Student: The target is 3-hydroxyacyl-[acyl-carrier-protein] dehydratase FabZ from Micromonosporaceae.

Target sequence: MDTAGIAAHIPHRYPMLLIDRVTAVTPGRSLVAVKAITATEPCYRRPAGAPALADFRYPPALLLESLAQAAVILATWTEPNPDVCQGRLELGASFRGVRFPARVYPGDLVEHRITLEKSLGDTSVISGVASVGGRPVLEVDQFVLAMRDVVSFLTPELQTA

Starting minibinder: MKFSKLSKKEQLKELLKLSVHGQEILKILKKGKKPKKKKKDGEMTMEDYAAELLEYYEEIQKK

Here is the predicted structure of the unmutated complex.
Amino acid sequence: MDTAGIAAHIPHRYPMLLIDRVTAVTPGRSLVAVKAITATEPCYRRPAGAPALADFRYPPALLLESLAQAAVILATWTEPNPDVCQGRLELGASFRGVRFPARVYPGDLVEHRITLEKSLGDTSVISGVASVGGRPVLEVDQFVLAMRDVVSFLTPELQTA
Amino acid sequence: MKFSKLSKKEQLKELLKLSVHGQEILKILKKGKKPKKKKKDGEMTMEDYAAELLEYYEEIQKK
């Protein structure tokens, strides 16, 4: 699945579209996706420059969000939704066991390996590991997604007939 | 337009564009406590995640 396919599958857009390609999928079971980290990412736009390498660490929360987007692609493989305002969305309900064993920098190609552990009704339980050159950079023991109808999820004052 | 001036629907929409966990981030904000990033070597919490993403959101809205 190329970048155009991903943009048609999930609603995230610049600067929060954080998956470049899906390289492998076993529907209902597992997915592999990649994100290239570049010096041009919006997270690096500090005006003073950053003379030390430590200043270019890819933010951990963005790395987790990138993994979360890969998880949503797997969980919605047969029901894509490119619009946060309509239809049904997979929303993150909780996570546990989120650790960052190593840091990520520009020039790294992050590979997310996602496993769907359980699927029960509208709830999906997922685990994942992100790696750079085989070295883990993010581990997630449990990541819970809930499928929600966006219209009924919004406050009652926002529903139309 | 400032985030605090948006309707609840528009706030949720902005947070869902920011994060798969946009609803949980909104719940944290509605409790009236500003999420704080905690520096720990352990697991990242939802509050840590929300704090970092909200800081990023503010940064990309500037300039």

Every structure here is modeled, so each effect on binding is a prediction rather than a measurement.

What happens with the binder edits Ser19Lys, Tyr49Leu and Leu53Met?

Tutor: This variant is less likely to bind, by the model, and its placement is too uncertain to read. In the parent, Ser19 and Tyr49 both hydrogen-bond to the target's Glu65, while Leu53 rests against its Ala61. Removing both hydroxyls may be the cost, but the edits cannot be separated.

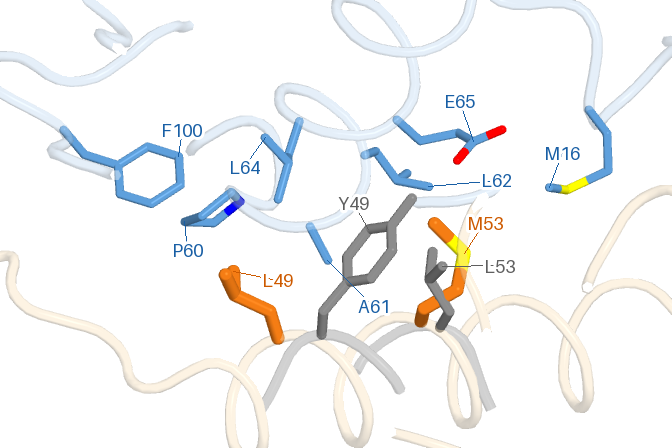
Tyr49Leu and Leu53Met near the target's Ala61, Leu64 and Glu65, with old side chains gray, new ones orange and target residues blue. Each close-up shows one of several predicted models, with close polar atoms joined by dashes; only those that persist from model to model count as bonds in the text.

Student: How about Lys8Gln, His21Gly and Met44Ile?

Tutor: The set is computed to be unfavorable, again without a reliable pose. Lys8 only grazes the target, but His21 lies against its Gly92, Phe95 and Phe143, and Met44 nestles among its Pro60, Ala61, Val98 and Phe100. Glycine removes the ring and isoleucine branches near the backbone, so either could spoil a fit.

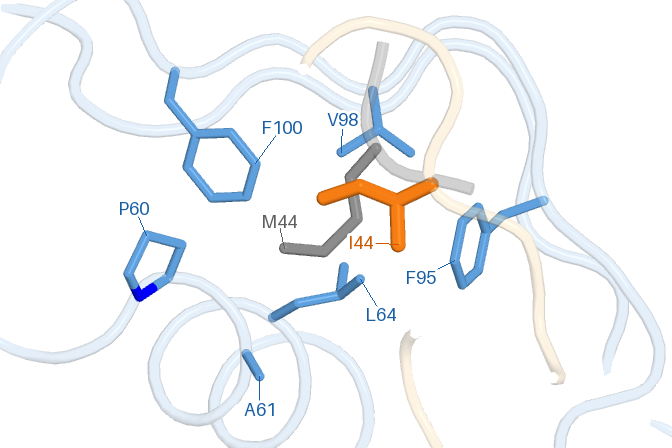
Met44Ile with the target's Pro60, Ala61, Val98 and Phe100.

Student: And Lys17Gln, Leu18Phe and Leu53Met?

Tutor: They are strongly favored by the calculation, and this variant becomes the parent. In the first helix, Lys17 has little contact, whereas Gln17 hydrogen-bonds to the backbone of the target's Pro11 and, through its own backbone, to His12. Phe18 keeps leucine's contact with the target's Met16. In the third helix, flexible Met53 reaches beyond the target's Ala61 to Leu62 and Glu65. Both the new bonds and the wider packing may contribute.

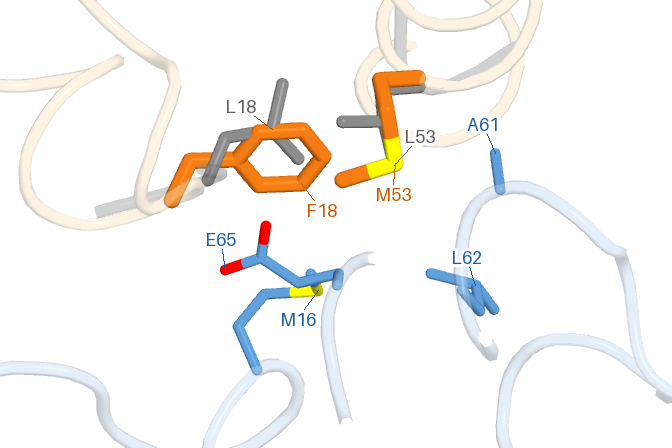
Leu53Met and Leu18Phe beside the target's Met16, Ala61, Leu62 and Glu65.

Student: What do Glu24Leu, Glu52Tyr and Glu59Asp do?

Tutor: They are predicted to be very harmful. Position 24 loses its contact with the target's Ala93. Tyr52 spreads over the target's Pro59, Ala61 and Leu62, but gives up glutamate's hydrogen bond to the Ala61 backbone. Asp59 forms a salt bridge with the target's Arg45, while the binder's Lys62 loses its bond there. The gains apparently fail to cover the losses.

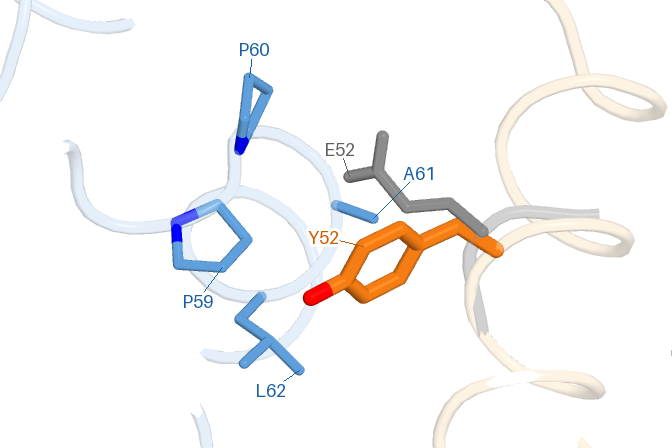
Glu52Tyr next to the target's Pro59, Ala61 and Leu62.

Student: What about Ser19Glu with Gly42Pro?

Tutor: That variant is much less likely to bind, by the model, which finds no trustworthy pose. Glutamate would replace a hydrogen-bond donor to the target's Glu65 with a like charge. Proline could also distort the binder loop where Gly42 skims the target's Val98.

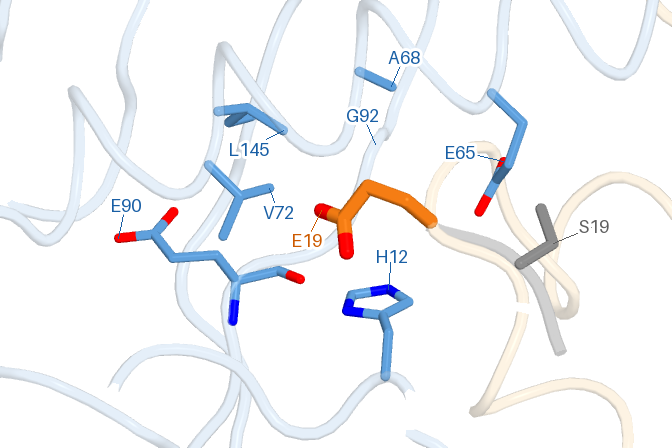
Ser19Glu near the target's His12, Glu65 and Ala68.

Student: How do Gln23Ser and Met44Asn fare?

Tutor: The pair is predicted to be strongly deleterious. Ser23 picks up the target's Phe153, but Asn44 loses methionine's contacts with the target's Pro60, Val98 and Phe100, along with the backbone pairing to Val98, which shifts to the binder's Gly42. A short polar side chain probably suits this greasy pocket poorly.

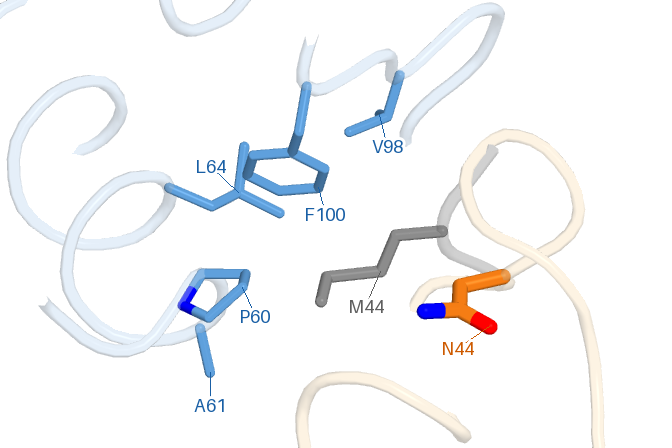
Met44Asn with the target's Pro60, Val98 and Phe100.

Student: And Glu43Gln with Glu55Asp?

Tutor: These are predicted to be neutral, so the parent stays. Gln43 remains against the target's Gly97 and adds a hydrogen bond to its backbone, while the binder's Val20 loses touch with the target's His12. Neither residue at position 55 makes a lasting contact.

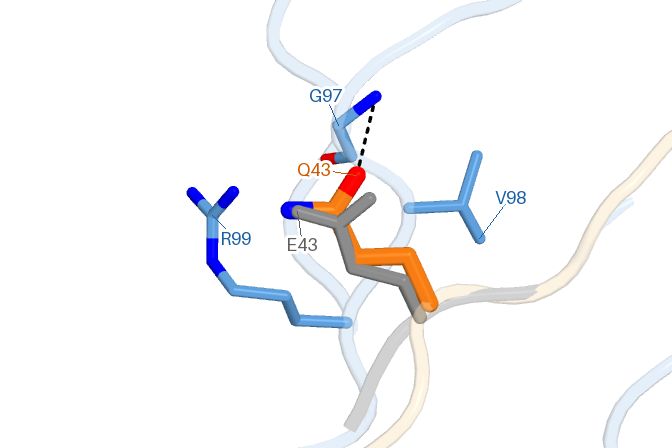
Glu43Gln beside the target's Gly97, Val98 and Arg99.

Student: What comes of Leu16Tyr and Glu55Ala?

Tutor: They are disfavored by the calculation. Leu16 sits against the target's Val84, Leu89 and Leu91. Tyrosine leaves Val84, extends toward Pro11 and His12, and bonds to the Glu90 backbone. Meanwhile the binder's Gln17 loses its bond to His12, and Phe18 slips off the target's Met16. Since position 55 stays out of contact, I suspect the bulky ring displaces its neighbors.

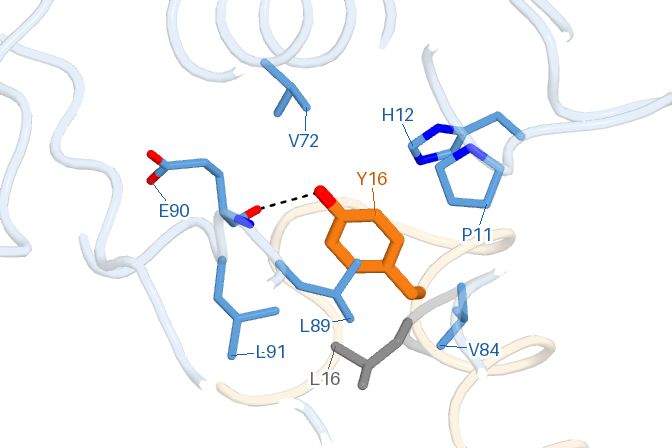
Leu16Tyr among the target's His12, Val84, Leu89, Glu90 and Leu91.

Student: What about Glu24Tyr, Met53Leu and Tyr56Phe?

Tutor: This combination is computed to be highly unfavorable. Tyr24 lets go of the target's Ala93, and Leu53 retreats from its Leu62 and Glu65, touching only Ala61. Phe56 keeps tyrosine's contacts with the target's Met16, Cys43 and Leu62 and adds Pro42. The result fits a preference for Glu24 and Met53, though the missing hydroxyl could matter too.

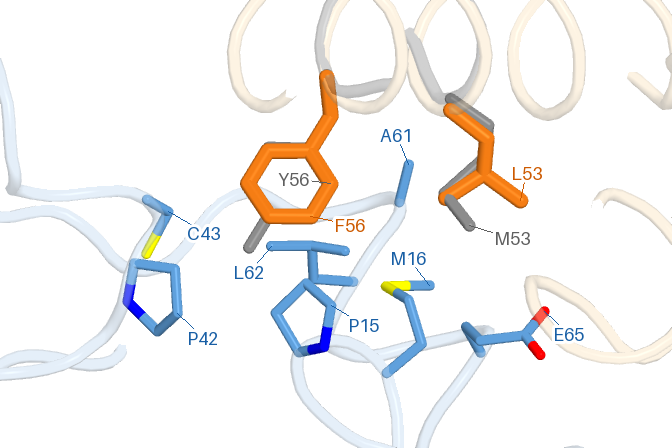
Tyr56Phe and Met53Leu with the target's Met16, Pro42, Cys43, Ala61, Leu62 and Glu65.

Student: And Lys9Trp, Leu16Asp and Met46Asn?

Tutor: The variant is far less likely to bind, by the model. Trp9 covers much more target surface than lysine, and Asn46 adds a bond to the backbone of the target's Phe95. However, Asp16 loses the target's Leu91 and brings a negative charge close to Glu90, despite bonding to its backbone. The binder's Val20 also loses its backbone pairing with the target's Gly92. A charge on this hydrophobic patch is a plausible cause.

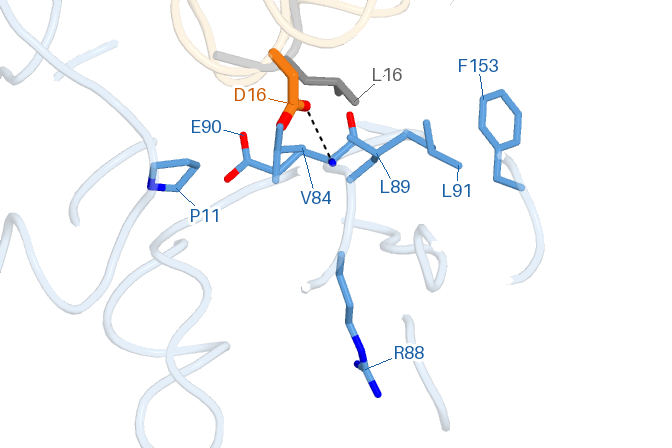
Leu16Asp near the target's Val84, Leu89, Glu90 and Leu91.

Student: How about Gln23Glu and Leu29Tyr?

Tutor: They are predicted to be beneficial, and both carry forward into a new parent. In the second helix, Gln23 merely brushes the target's Leu91, whereas Glu23 forms a salt bridge with its Arg148 and leans on Phe153. Position 29 has no steady contact either way, so the charge pairing is the likelier explanation, although it is not isolated.

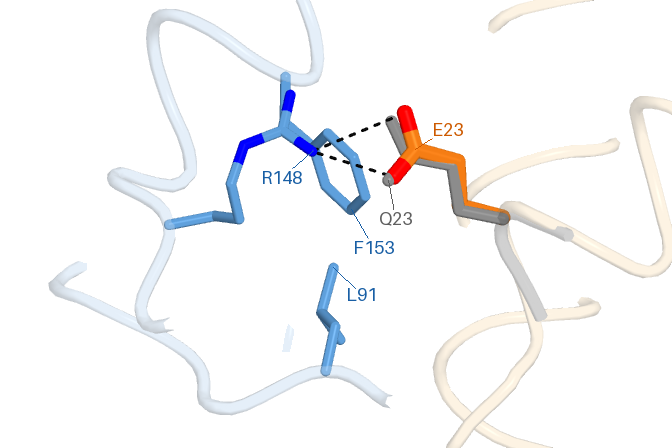
Gln23Glu with the target's Leu91, Arg148 and Phe153.

Student: What happens with Ser19Asn and Glu24Leu?

Tutor: The calculation strongly disfavors them. Asn19 touches the target's Glu65 without serine's hydrogen bond, and Leu24 hardly reaches its Ala93. The binder's Gln17 also loses its bonds to the target's Pro11 and His12. Serine's small size may be what lets this stretch seat properly, though Leu24 could share the blame.

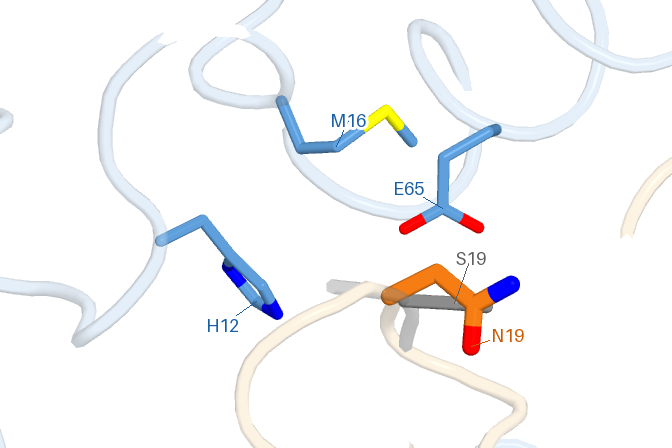
Ser19Asn beside the target's His12, Met16 and Glu65.

Student: And Leu16Ala, Val20Leu and Glu23Trp?

Tutor: These are predicted to be severely deleterious. Ala16 keeps only the target's Val84, losing Leu89, Leu91 and Phe153. Leu20 preserves valine's backbone bonds to the target's Glu65 and Gly92, but shifts from Gln69 toward His12 and Glu90. Trp23 gives up the salt bridge with the target's Arg148, and the binder's Gln17 loses its bonds again. Any of these changes could contribute.

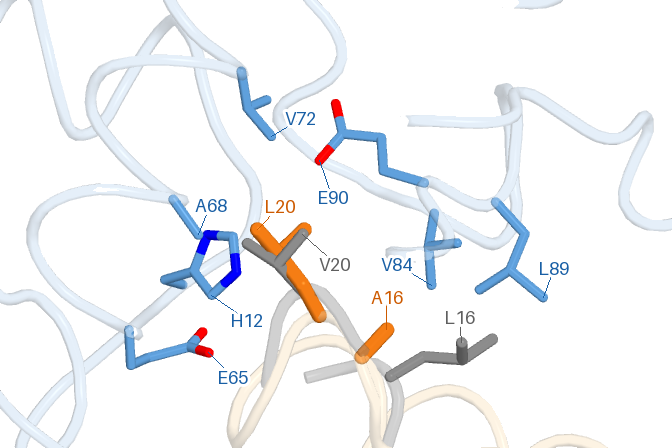
Val20Leu and Leu16Ala among the target's His12, Ala68, Val72, Val84 and Leu89.

Student: What about Lys13Glu, Glu43Pro and Glu59Asn?

Tutor: The set is predicted to be harmful. Glu13 still meets the target's Cys85 and Leu154, and Asn59 retains a backbone bond to its Arg45. Pro43 leaves the target's Gly97, and the binder's Tyr56 loses a hydrogen bond to the target's Cys43 backbone. These modest changes do not point to a single cause.

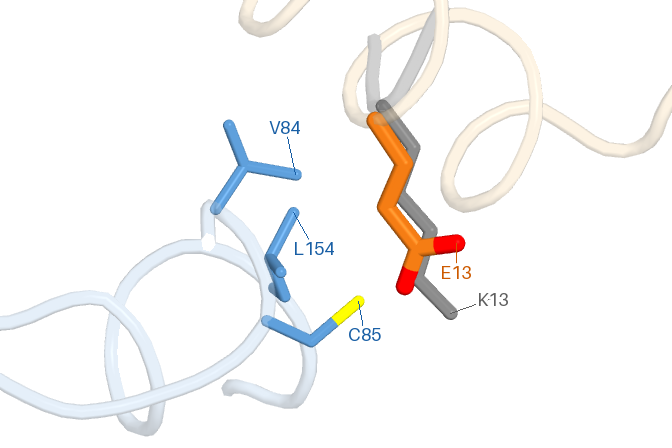
Lys13Glu near the target's Val84, Cys85 and Leu154.

Student: How do Tyr49Arg and Ile60Val fare?

Tutor: They are computed to be very unfavorable, with no dependable pose. Tyr49 lays its ring against the target's Ala61, Leu64 and Phe95 while bonding to Glu65. Arginine could in principle pair with that acid, but probably fits the nonpolar surroundings poorly. Valine also shortens the side chain that meets the target's Pro15.

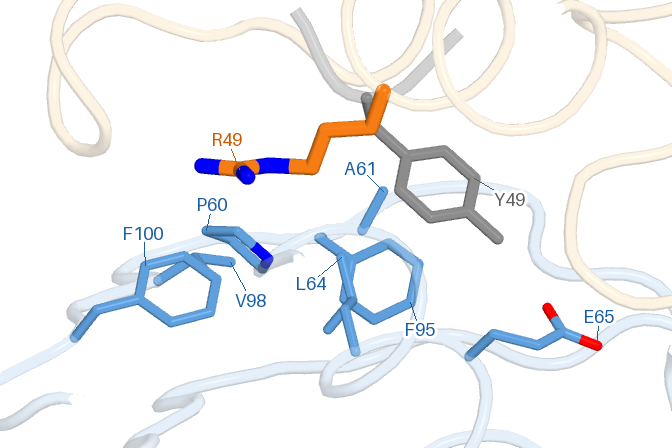
Tyr49Arg with the target's Ala61, Leu64, Glu65 and Phe95.

Student: And Leu16Tyr together with Gly42Glu?

Tutor: This variant is much less likely to bind, by the model. Tyr16 again reaches the target's His12 and the Glu90 backbone, but drops leucine's contact with Phe153. Glu42 only skims the target's Val98, and the binder's Ile60 leaves the target's Pro15. Tyrosine may be too large here, or the loop may need glycine's flexibility.

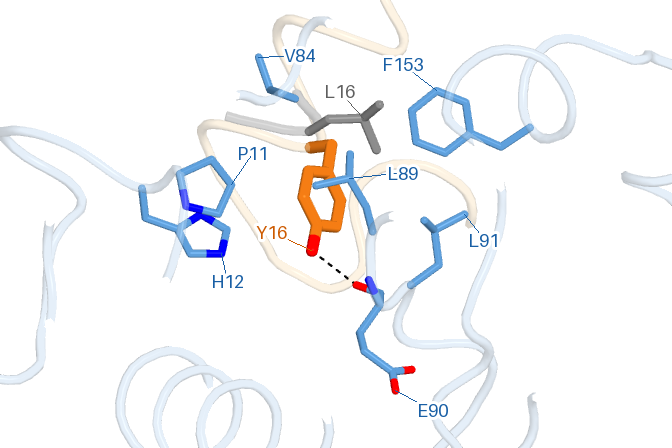
Leu16Tyr beside the target's His12, Leu89, Glu90, Leu91 and Phe153.

Student: What do Leu16Ile and His21Phe do?

Tutor: They are predicted to be helpful, and both are kept. Phe21 holds histidine's contacts with the target's Gly92, Phe95 and Phe143 and adds Ala68, so a nonpolar ring seems to suit this aromatic pocket. Ile16 stays on the target's Val84 and Leu91 but gives up Leu89 and Phe153. That makes Phe21 the more evident gain, though neither edit is tested alone.

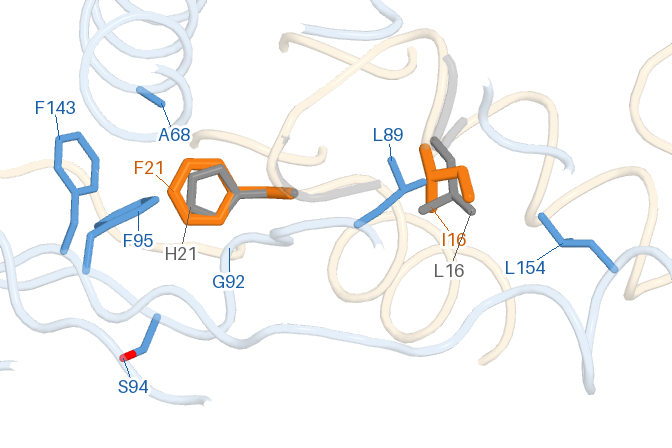
His21Phe and Leu16Ile with the target's Ala68, Leu89, Gly92, Phe95 and Phe143.

Student: Which design is best overall?

Tutor: That last variant, which has a confidently modeled interface and is strongly favored over the start by the calculation. It carries Leu16Ile, Lys17Gln, Leu18Phe, His21Phe, Gln23Glu, Leu29Tyr and Leu53Met.

Final sequence: MKFSKLSKKEQLKELIQFSVFGEEILKIYKKGKKPKKKKKDGEMTMEDYAAEMLEYYEEIQKK

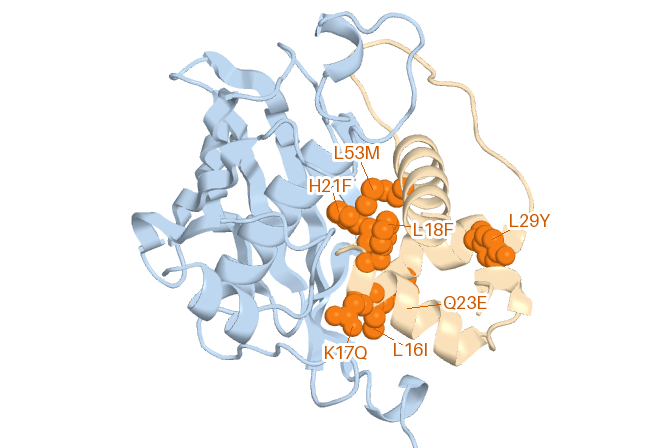
The final complex, with the target pale blue, the binder pale orange and side chains that differ from the start as orange spheres.

Student: So what does this target want from a binder?

Tutor: The predictions favor a close hydrophobic fit with well-placed polar links, though the grouped edits leave each preference an inference. In the binder's first helix, that means a medium aliphatic residue at 16 against the target's Val84 and Leu91, Gln17 bonding near Pro11 and His12, and Phe18 on Met16. Next come a small hydroxyl at 19 for the target's Glu65, Val20 pairing with the Gly92 backbone, and a nonpolar ring at 21 by Phe95 and Phe143. Glutamates at 23 and 24 meet the target's Arg148 and Ala93.

Further along, the predictions favor Met44 in the target's Pro60, Val98 and Phe100 pocket, Tyr49 combining ring packing with a bond to Glu65, Met53 reaching Leu62, and Tyr56 beside Met16 and Cys43.

They argue against bulky, tiny or acidic residues at binder position 16, larger ones at 19, hydrophobic ones at 24, and replacing Gly42, Met44 or Tyr49. Extra contacts are not enough, since several disfavored variants gain some while their neighbors lose hold.